# Fitting a minibinder to a C-methyltransferase domain-containing protein

The surface covered by this binder runs along a helix near the start of the target chain, crosses a neighbouring helical patch rich in aromatic side chains, and reaches a loop bearing a tryptophan. The target is a C-methyltransferase domain-containing protein from a Pelagibacterales bacterium, possibly just one domain of it. The binder has 68 residues and meets it mainly through its first helix. All structures and outcomes described here are computed predictions rather than laboratory measurements.

Target sequence: MESRNIKLTKNLQKKIYKVRENVRKNILKLKSKNSKVIGYGSPAKATTALNFFGISSEIECIVEDNKLKHGKFLPGMNIPIVSRSEIKPKPDYALVLAWNFFDEIKKNNIDLAQKFINIKDLES

Starting binder: EEELFENREERIKLYKDLVLFFLYRKLNGGLSDEEIEDFKEDLKVIIKFFSEEEKKEAKKFIKKVLNQ

Predicted complex (target, then binder):
């Protein structure tokens, strides 16, 4: 029974937590076959997404184009930030954290991973 | 009514999750004017129940997230 006292906040909670749970479920599904998953995106996009979804333990590293970020770690997450040239052997999935650049990232990095996954597609 | 958010931990958790979700969406794509207004309305409801100390904690959280 939905509480009338928090109906507005319950609708909001339902919306955002459904997205969180869908992404968590879908990431675990990808990992169920001992798959290796890397992320692609800026540290800001990665930090925000990984914190909200609570999936940082599922990601091996973050590939970032900005050379100045290489050799560092995402704040509070022990996930290294690397160049694409450091990605060997080829992981099973590259999780793209920058939705609006998904096609460009995939096209420019076709050999980086066996399959590219848009995190937006994991929300449902 | 103030009874809506009697649990301090739940109020703060919801606020932090909303901010993180909003930033996640904003950084990955534009938000429509309508979506921005919906988000503002939702935050107004939640903030009504925050004490001054809870507002300070929320501000500290946002600063920490933005400095990363």
């Amino acid at each position: 029974m939905e509480s009338r006292n928090i109906k507005l906040t319950k609708n909001l909670q339902k919306k955002i937590y459904k997205v969180r749970e869908n992404v968590r479920k879908n990431i675990l599904k990808l990992k169920s076959k001992n798959s290796k998953v890397i992320g692609y995106g800026s540290p800001a996009k990665a930090t925000t997404a990984l914190n909200f979804f609570g999936i940082s333990s599922e990601i091996e590293c973050i590939v970032e184009d900005n050379k100045l970020k290489h050799g560092k770690f995402l704040p509070g997450m022990n996930i290294p930030i690397v160049s694409r040239s450091e990605i060997k052997p080829k992981p099973d999935y590259a999780l793209v954290l920058a939705w609006n650049f998904f096609d460009e990232i995939k096209k420019n990095n076709i050999d980086l991973a066996q399959k590219f996954i848009n995190i937006k597609d994991l929300e449902s | 009514e103030e009874e809506l958010f009697e649990n301090r931990e739940e109020r703060i958790k919801l606020y932090k999750d909303l901010v993180l979700f909003f930033l996640y969406r904003k950084l990955n794509g534009g938000l429509s004017d309508e979506e921005i207004e919906d988000f503002k309305e939702d935050l107004k409801v939640i903030i009504k129940f925050f004490s001054e100390e809870e507002k300070k904690e929320a501000k500290k959280f946002i600063k920490k997230v933005l400095n990363q």

Each round makes replacements in the parent sequence, the best binder so far, and is judged against it.

## Round 1

What do L4->I and D33->E do?

Predicted binding is essentially unchanged, so the starting design remains the parent sequence. In the binder's opening loop, I4 keeps leucine's contact with target I6 and adds M1 and T9, while binder I46 loses T9. Position 33 has no lasting contact with either acidic side chain.

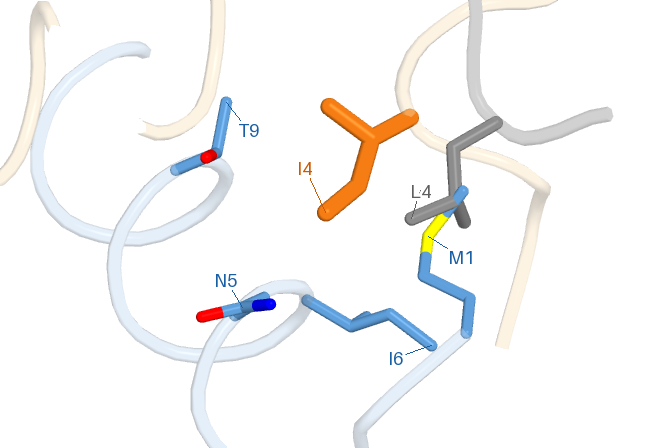
L4->I near target M1, I6 and T9, with the old binder overlaid on the new pose; old side chains are gray, new ones orange and target residues blue. In every panel, a dashed line is a polar contact in that particular model; the description keeps to bonds found in a majority of the models.

## Round 2

How does the binder fare with L18->P, R25->Q and L27->I?

It ranks lower and has no reliable modelled placement. In the parent sequence, L18 rests on target L12 and I16, R25 pairs with target E123, and L27 meets target A44 and K45. Proline may disrupt the first helix, and glutamine cannot form the salt bridge.

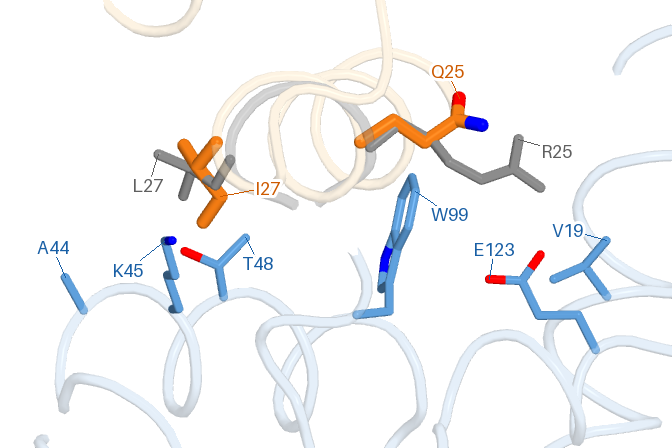
L27->I and R25->Q with target A44, K45, W99 and E123.

## Round 3

What follows from L4->Y, D17->E and N28->V?

Predicted affinity is lower. Binder Y4 still touches target I6, and E17 keeps the bonds to target Y17 and R20, though it no longer packs against Y17. Valine's side chain cannot reproduce N28's hydrogen bonds to the backbone of target L97 and W99, a plausible cost despite new contacts elsewhere.

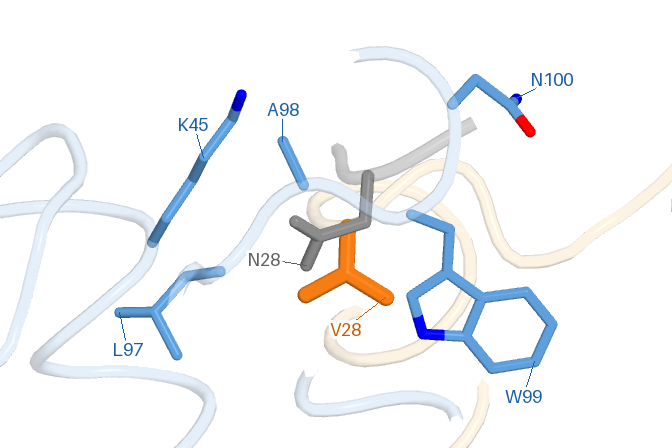
N28->V beside target L97, A98 and W99.

## Round 4

What happens when D17->M accompanies N28->F?

Predicted binding is reduced, and the binder's position becomes uncertain. Both replacements exchange polar groups for hydrophobic ones: methionine has no charge to offer target R20, and the phenyl ring cannot take over the hydrogen bonds to the target loop. Either could contribute.

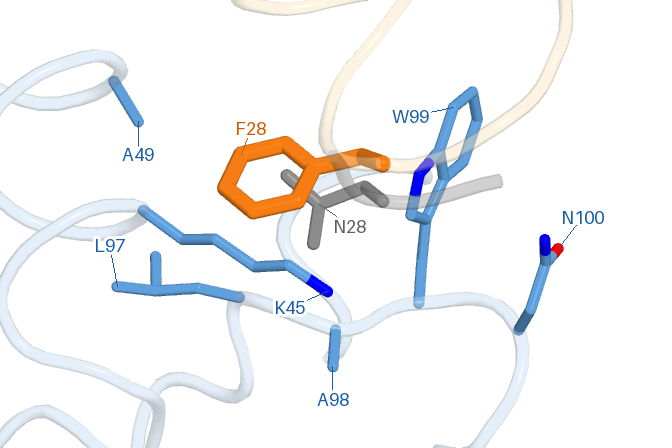
N28->F among target K45, L97, W99 and N100.

## Round 5

Where do D17->H and F21->M leave the design?

It ranks lower than the parent sequence. Binder H17 still hydrogen-bonds to target Y17 but lacks the salt bridge to R20. M21 reaches target I16 and F52 but misses V19, which phenylalanine covers. Binder N28 also loses its bonds to the target loop backbone, so the disturbance appears to spread.

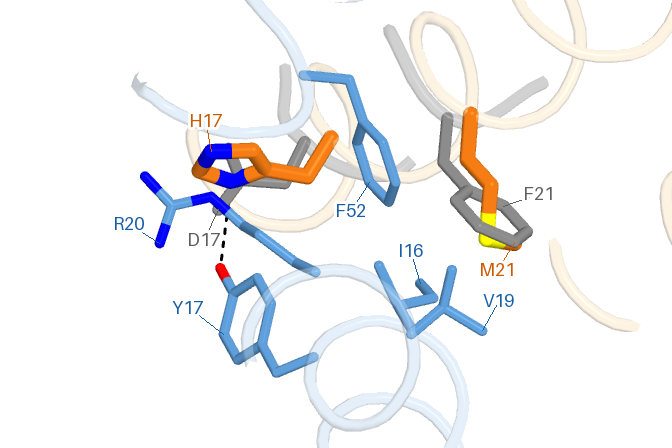
D17->H and F21->M with target I16, Y17, V19, R20 and F52.

## Round 6

What is the effect of L14->Q, R25->N and N28->Y?

Predicted affinity is far lower, with no dependable model of the complex. The original residues supply packing against target T9 and Q13, the salt bridge to E123, and hydrogen bonds to the W99 loop. Altering both ends of this helical face may remove too much support.

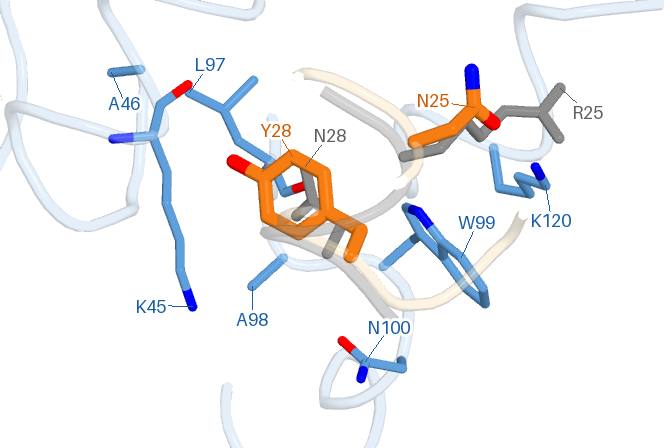
N28->Y and R25->N near target K45, L97, W99 and K120.

## Round 7

How do F21->V and Y24->T compare with the parent sequence?

The variant ranks far lower and cannot be placed with confidence. Binder F21 normally covers target I16, V19 and F52, while Y24 lies against target A49, F53 and W99. Valine and threonine are probably too short to fill this largely hydrophobic region, and both are less suited to helices.

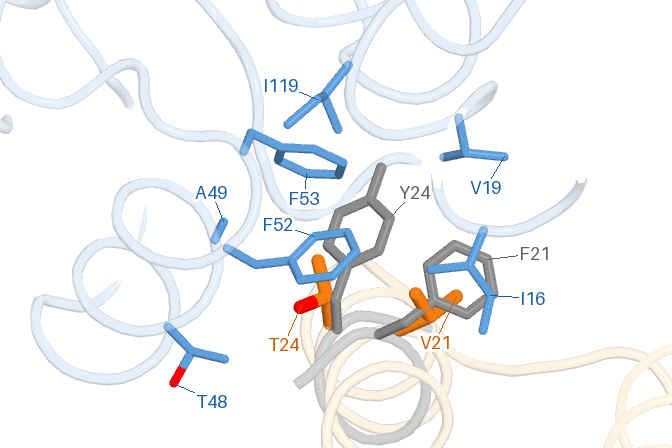
Y24->T and F21->V with target I16, V19, A49, F52 and F53.

## Round 8

What comes of pairing L18->F with N28->Y?

Predicted binding is reduced. Binder F18 keeps leucine's partners, target L12 and I16. Y28 bonds to the backbone of target K45 and A46 instead of L97 and W99, and some packing elsewhere disappears. New hydrogen bonds, it seems, need not compensate for those they displace.

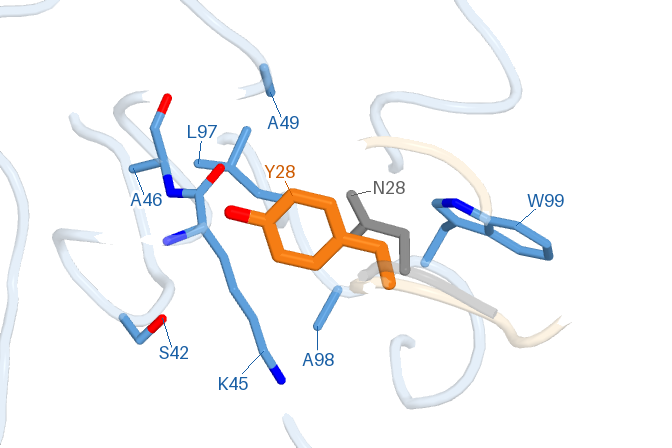
N28->Y amid target K45, A46, L97 and W99.

## Round 9

How does the design respond to D17->F, L20->Y and R25->H?

It ranks far lower, and no trustworthy arrangement emerges. The replacements remove the charges that pair with target R20 and E123, since histidine is usually neutral. Tyrosine may also crowd the spot where binder L20 meets target N51 and F52.

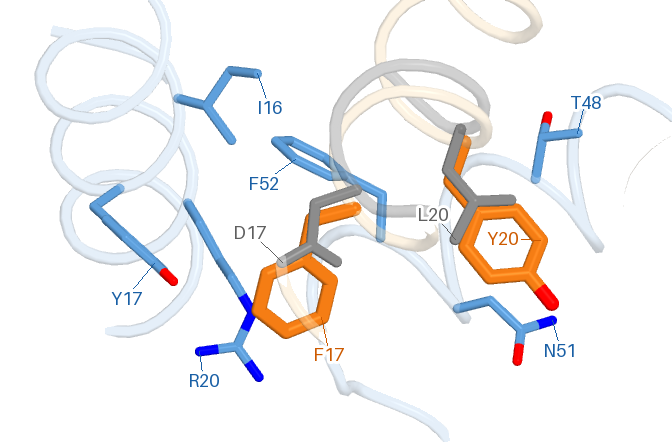
D17->F and L20->Y beside target Y17, R20, N51 and F52.

## Round 10

Do I46->N and Q68->G shift the prediction?

The ranking is about the same, and the parent sequence stays. Binder N46 only grazes target T9, where isoleucine packs, and G68 exchanges packing against target T47 and P75 for faint contacts. Neither original side chain appears to contribute much.

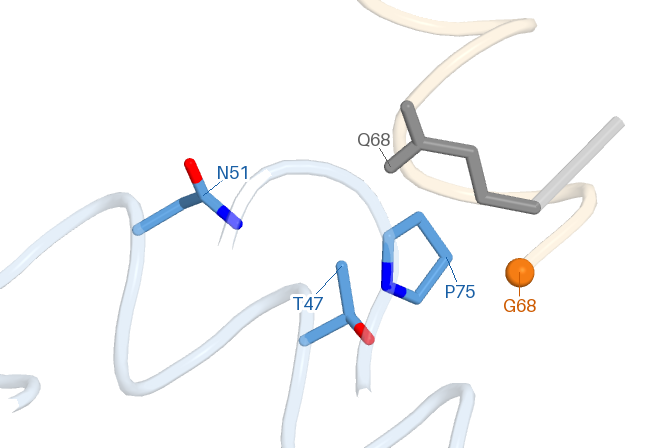
Q68->G with target T47, N51 and P75.

## Round 11

What about L4->F, L18->V and I46->L?

Predicted affinity holds roughly level, so these are not kept. Binder F4 leaves target I6 and brushes Q13, V18 retains target L12 without I16, and L46 makes only glancing contact. These positions seem to tolerate some variation among hydrophobic side chains.

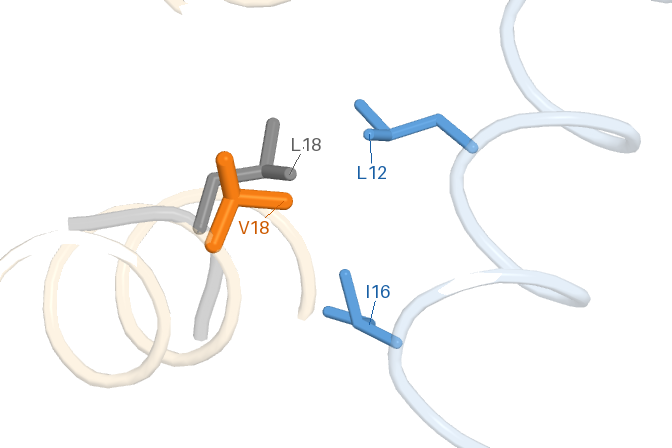
L18->V next to target L12 and I16.

## Round 12

Where does a binder with L14->E, Y24->D and Q68->V rank?

Far lower, with no convincing placement on the target. Aspartate puts a short, charged group where the ring of binder Y24 meets target A49, F53 and W99, and burying that charge is likely costly. Glutamate may likewise be a poor substitute for leucine against target T9 and Q13.

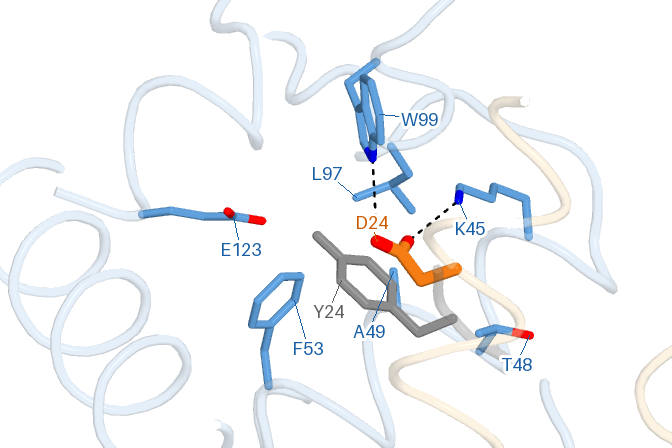
Y24->D among target A49, F53, W99 and E123.

## Round 13

What results from Y24->F together with R25->M?

Predicted binding is greatly reduced, and the modelled complex is too uncertain to interpret. Phenylalanine lacks the hydroxyl through which binder Y24 can bond to target W99 and E123, while methionine removes the salt bridge to E123. Losing both polar links to that glutamate may be the problem.

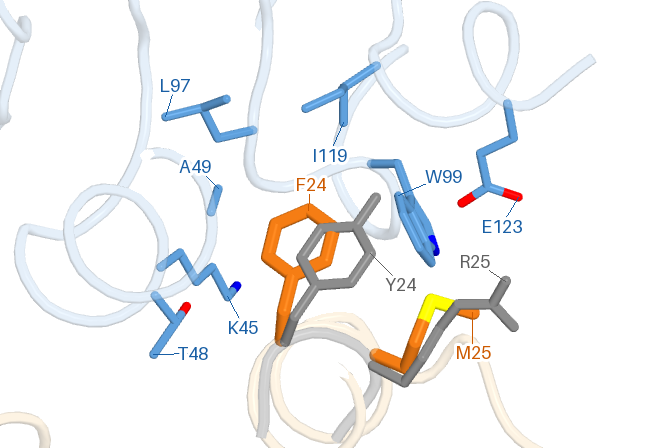
Y24->F and R25->M with target A49, W99 and E123.

## Round 14

How do L14->Y, L23->H and V45->F affect the design?

It ranks far higher and becomes the parent sequence. Binder Y14 keeps target T9 and Q13 and extends to I16 and Y17, its broad ring covering another turn of the target helix. H23 settles against target T48, and F45 against target N5 and I6, whereas their predecessors only skim the surface.

The binder's second helix also gains contacts: E35 pairs with target K15, D38 meets target L8, and F39 meets target L12. Wider coverage probably explains the gain, though no replacement is tested alone.

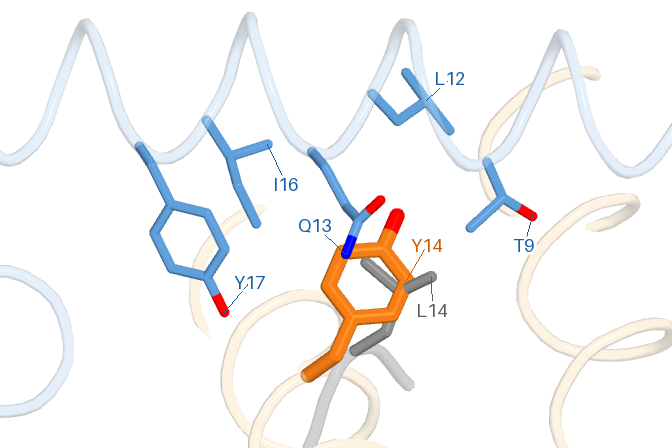
L14->Y alongside target T9, Q13, I16 and Y17.

## Round 15

What do Y24->L and R25->Y do to this parent sequence?

Predicted binding is improved, and both are carried forward. Binder L24 gives up tyrosine's hydrogen bonds but stays against target A49, F53 and W99 and adds T48. Y25 replaces the salt bridge with a hydrogen bond to target E123 and lies against W99, K120 and E123. Binder N28 also gains a bond to target K45.

Unlike the pair in round 13, this one preserves a polar link to E123. That may explain the contrast, although the parent sequences also differ.

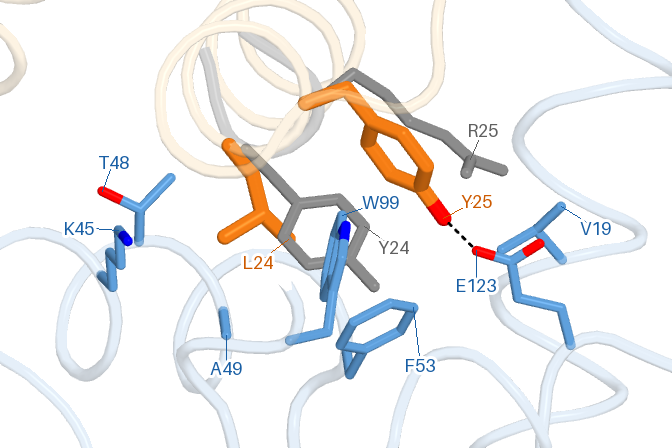
Y24->L and R25->Y with target T48, A49, F53, W99 and E123.

## Round 16

What is the outcome of L4->M, H23->R and K48->S?

Predicted affinity is far lower. Binder L4 sits on target I6, T9 and K10, whereas M4 moves to target Q13 and Y17. R23 packs against target T48, and binder position 48 has no steady contact before or after. Binder D17, L18 and L20 each lose some packing, suggesting a shifted helix, but the contacts do not fully explain so large a drop.

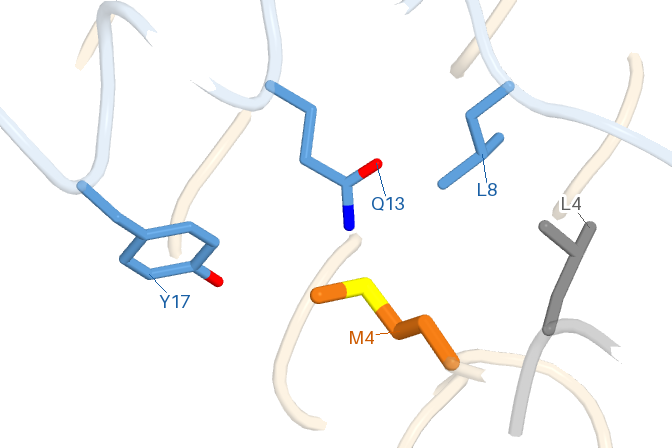
L4->M near target L8, Q13 and Y17, with the old binder overlaid on the new pose.

## Round 17

How does the combination L24->F, N28->L and Q68->M fare?

It ranks lower. Binder F24 gains target K45 but loses F53, and M68 adds target T48. L28 preserves asparagine's packing without its side-chain hydrogen bonds to target K45, L97 and W99. That loss is a likely contributor, in line with the earlier replacements of N28.

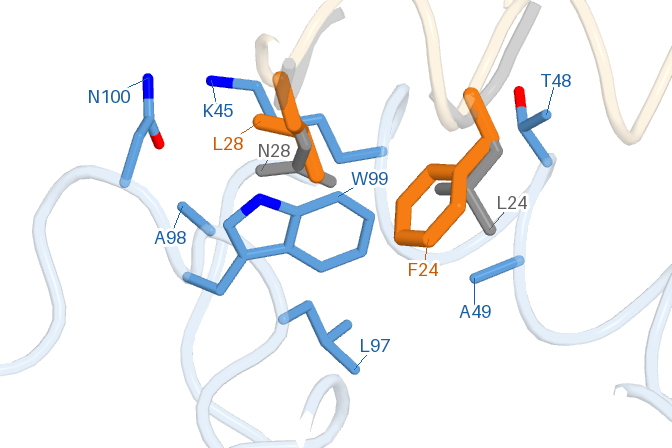
N28->L and L24->F among target K45, A49, L97 and W99.

## Round 18

What happens with E1->D, L4->I and F45->V?

Predicted binding is about unchanged, and the parent sequence is retained. Binder D1 loses only a faint contact, and I4 matches leucine's packing against target I6, T9 and K10. V45 keeps target N5 but not I6, which suggests that F45 is not essential to the gain in round 14.

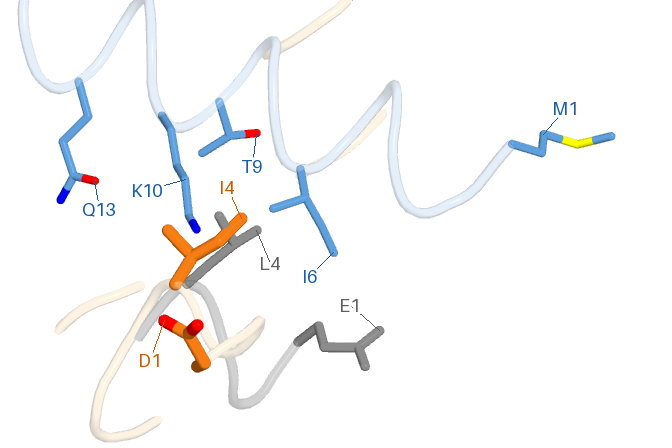
L4->I and E1->D with target I6, T9 and K10.

## The best design and what the target wants

The best design comes from round 15 and ranks far higher than the start, with a confidently predicted interface. It carries L14->Y, L23->H, Y24->L, R25->Y and V45->F.

Final binder: EEELFENREERIKYYKDLVLFFHLYKLNGGLSDEEIEDFKEDLKFIIKFFSEEEKKEAKKFIKKVLNQ

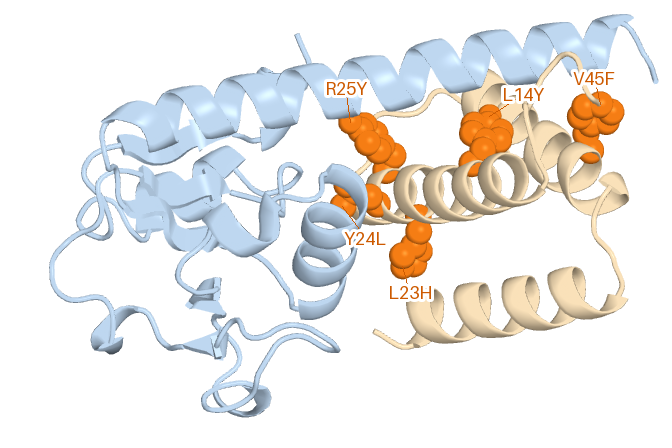
The whole final complex, with the target pale blue, the binder pale orange and side chains that differ from the start as orange spheres.

The predictions favor an interface carried by the binder's first helix, though every round combines replacements, so individual preferences are inferences. Its core is large and hydrophobic: Y14 along the target helix, L20 against target T48, N51 and F52, and F21 over target I16, V19 and F52. At binder positions 24 and 25, the favored pair is leucine against target A49, F53 and W99, with tyrosine covering W99 and bonding to E123.

Short polar side chains flank this core. Binder D17 suits target Y17 and R20, and N28 suits target K45 and the backbone of the W99 loop; every variant replacing either ranks lower. The second helix adds F39 against target L12 and I16, and the acidic E35 and E41 opposite target K15 and R4.

Binder positions 1, 33, 45, 46 and 68 look more forgiving, and position 4 accepts leucine or isoleucine. The predictions argue against proline within the first helix, small side chains at 21 and 24, a charge at 24, and leaving target E123 without a polar partner.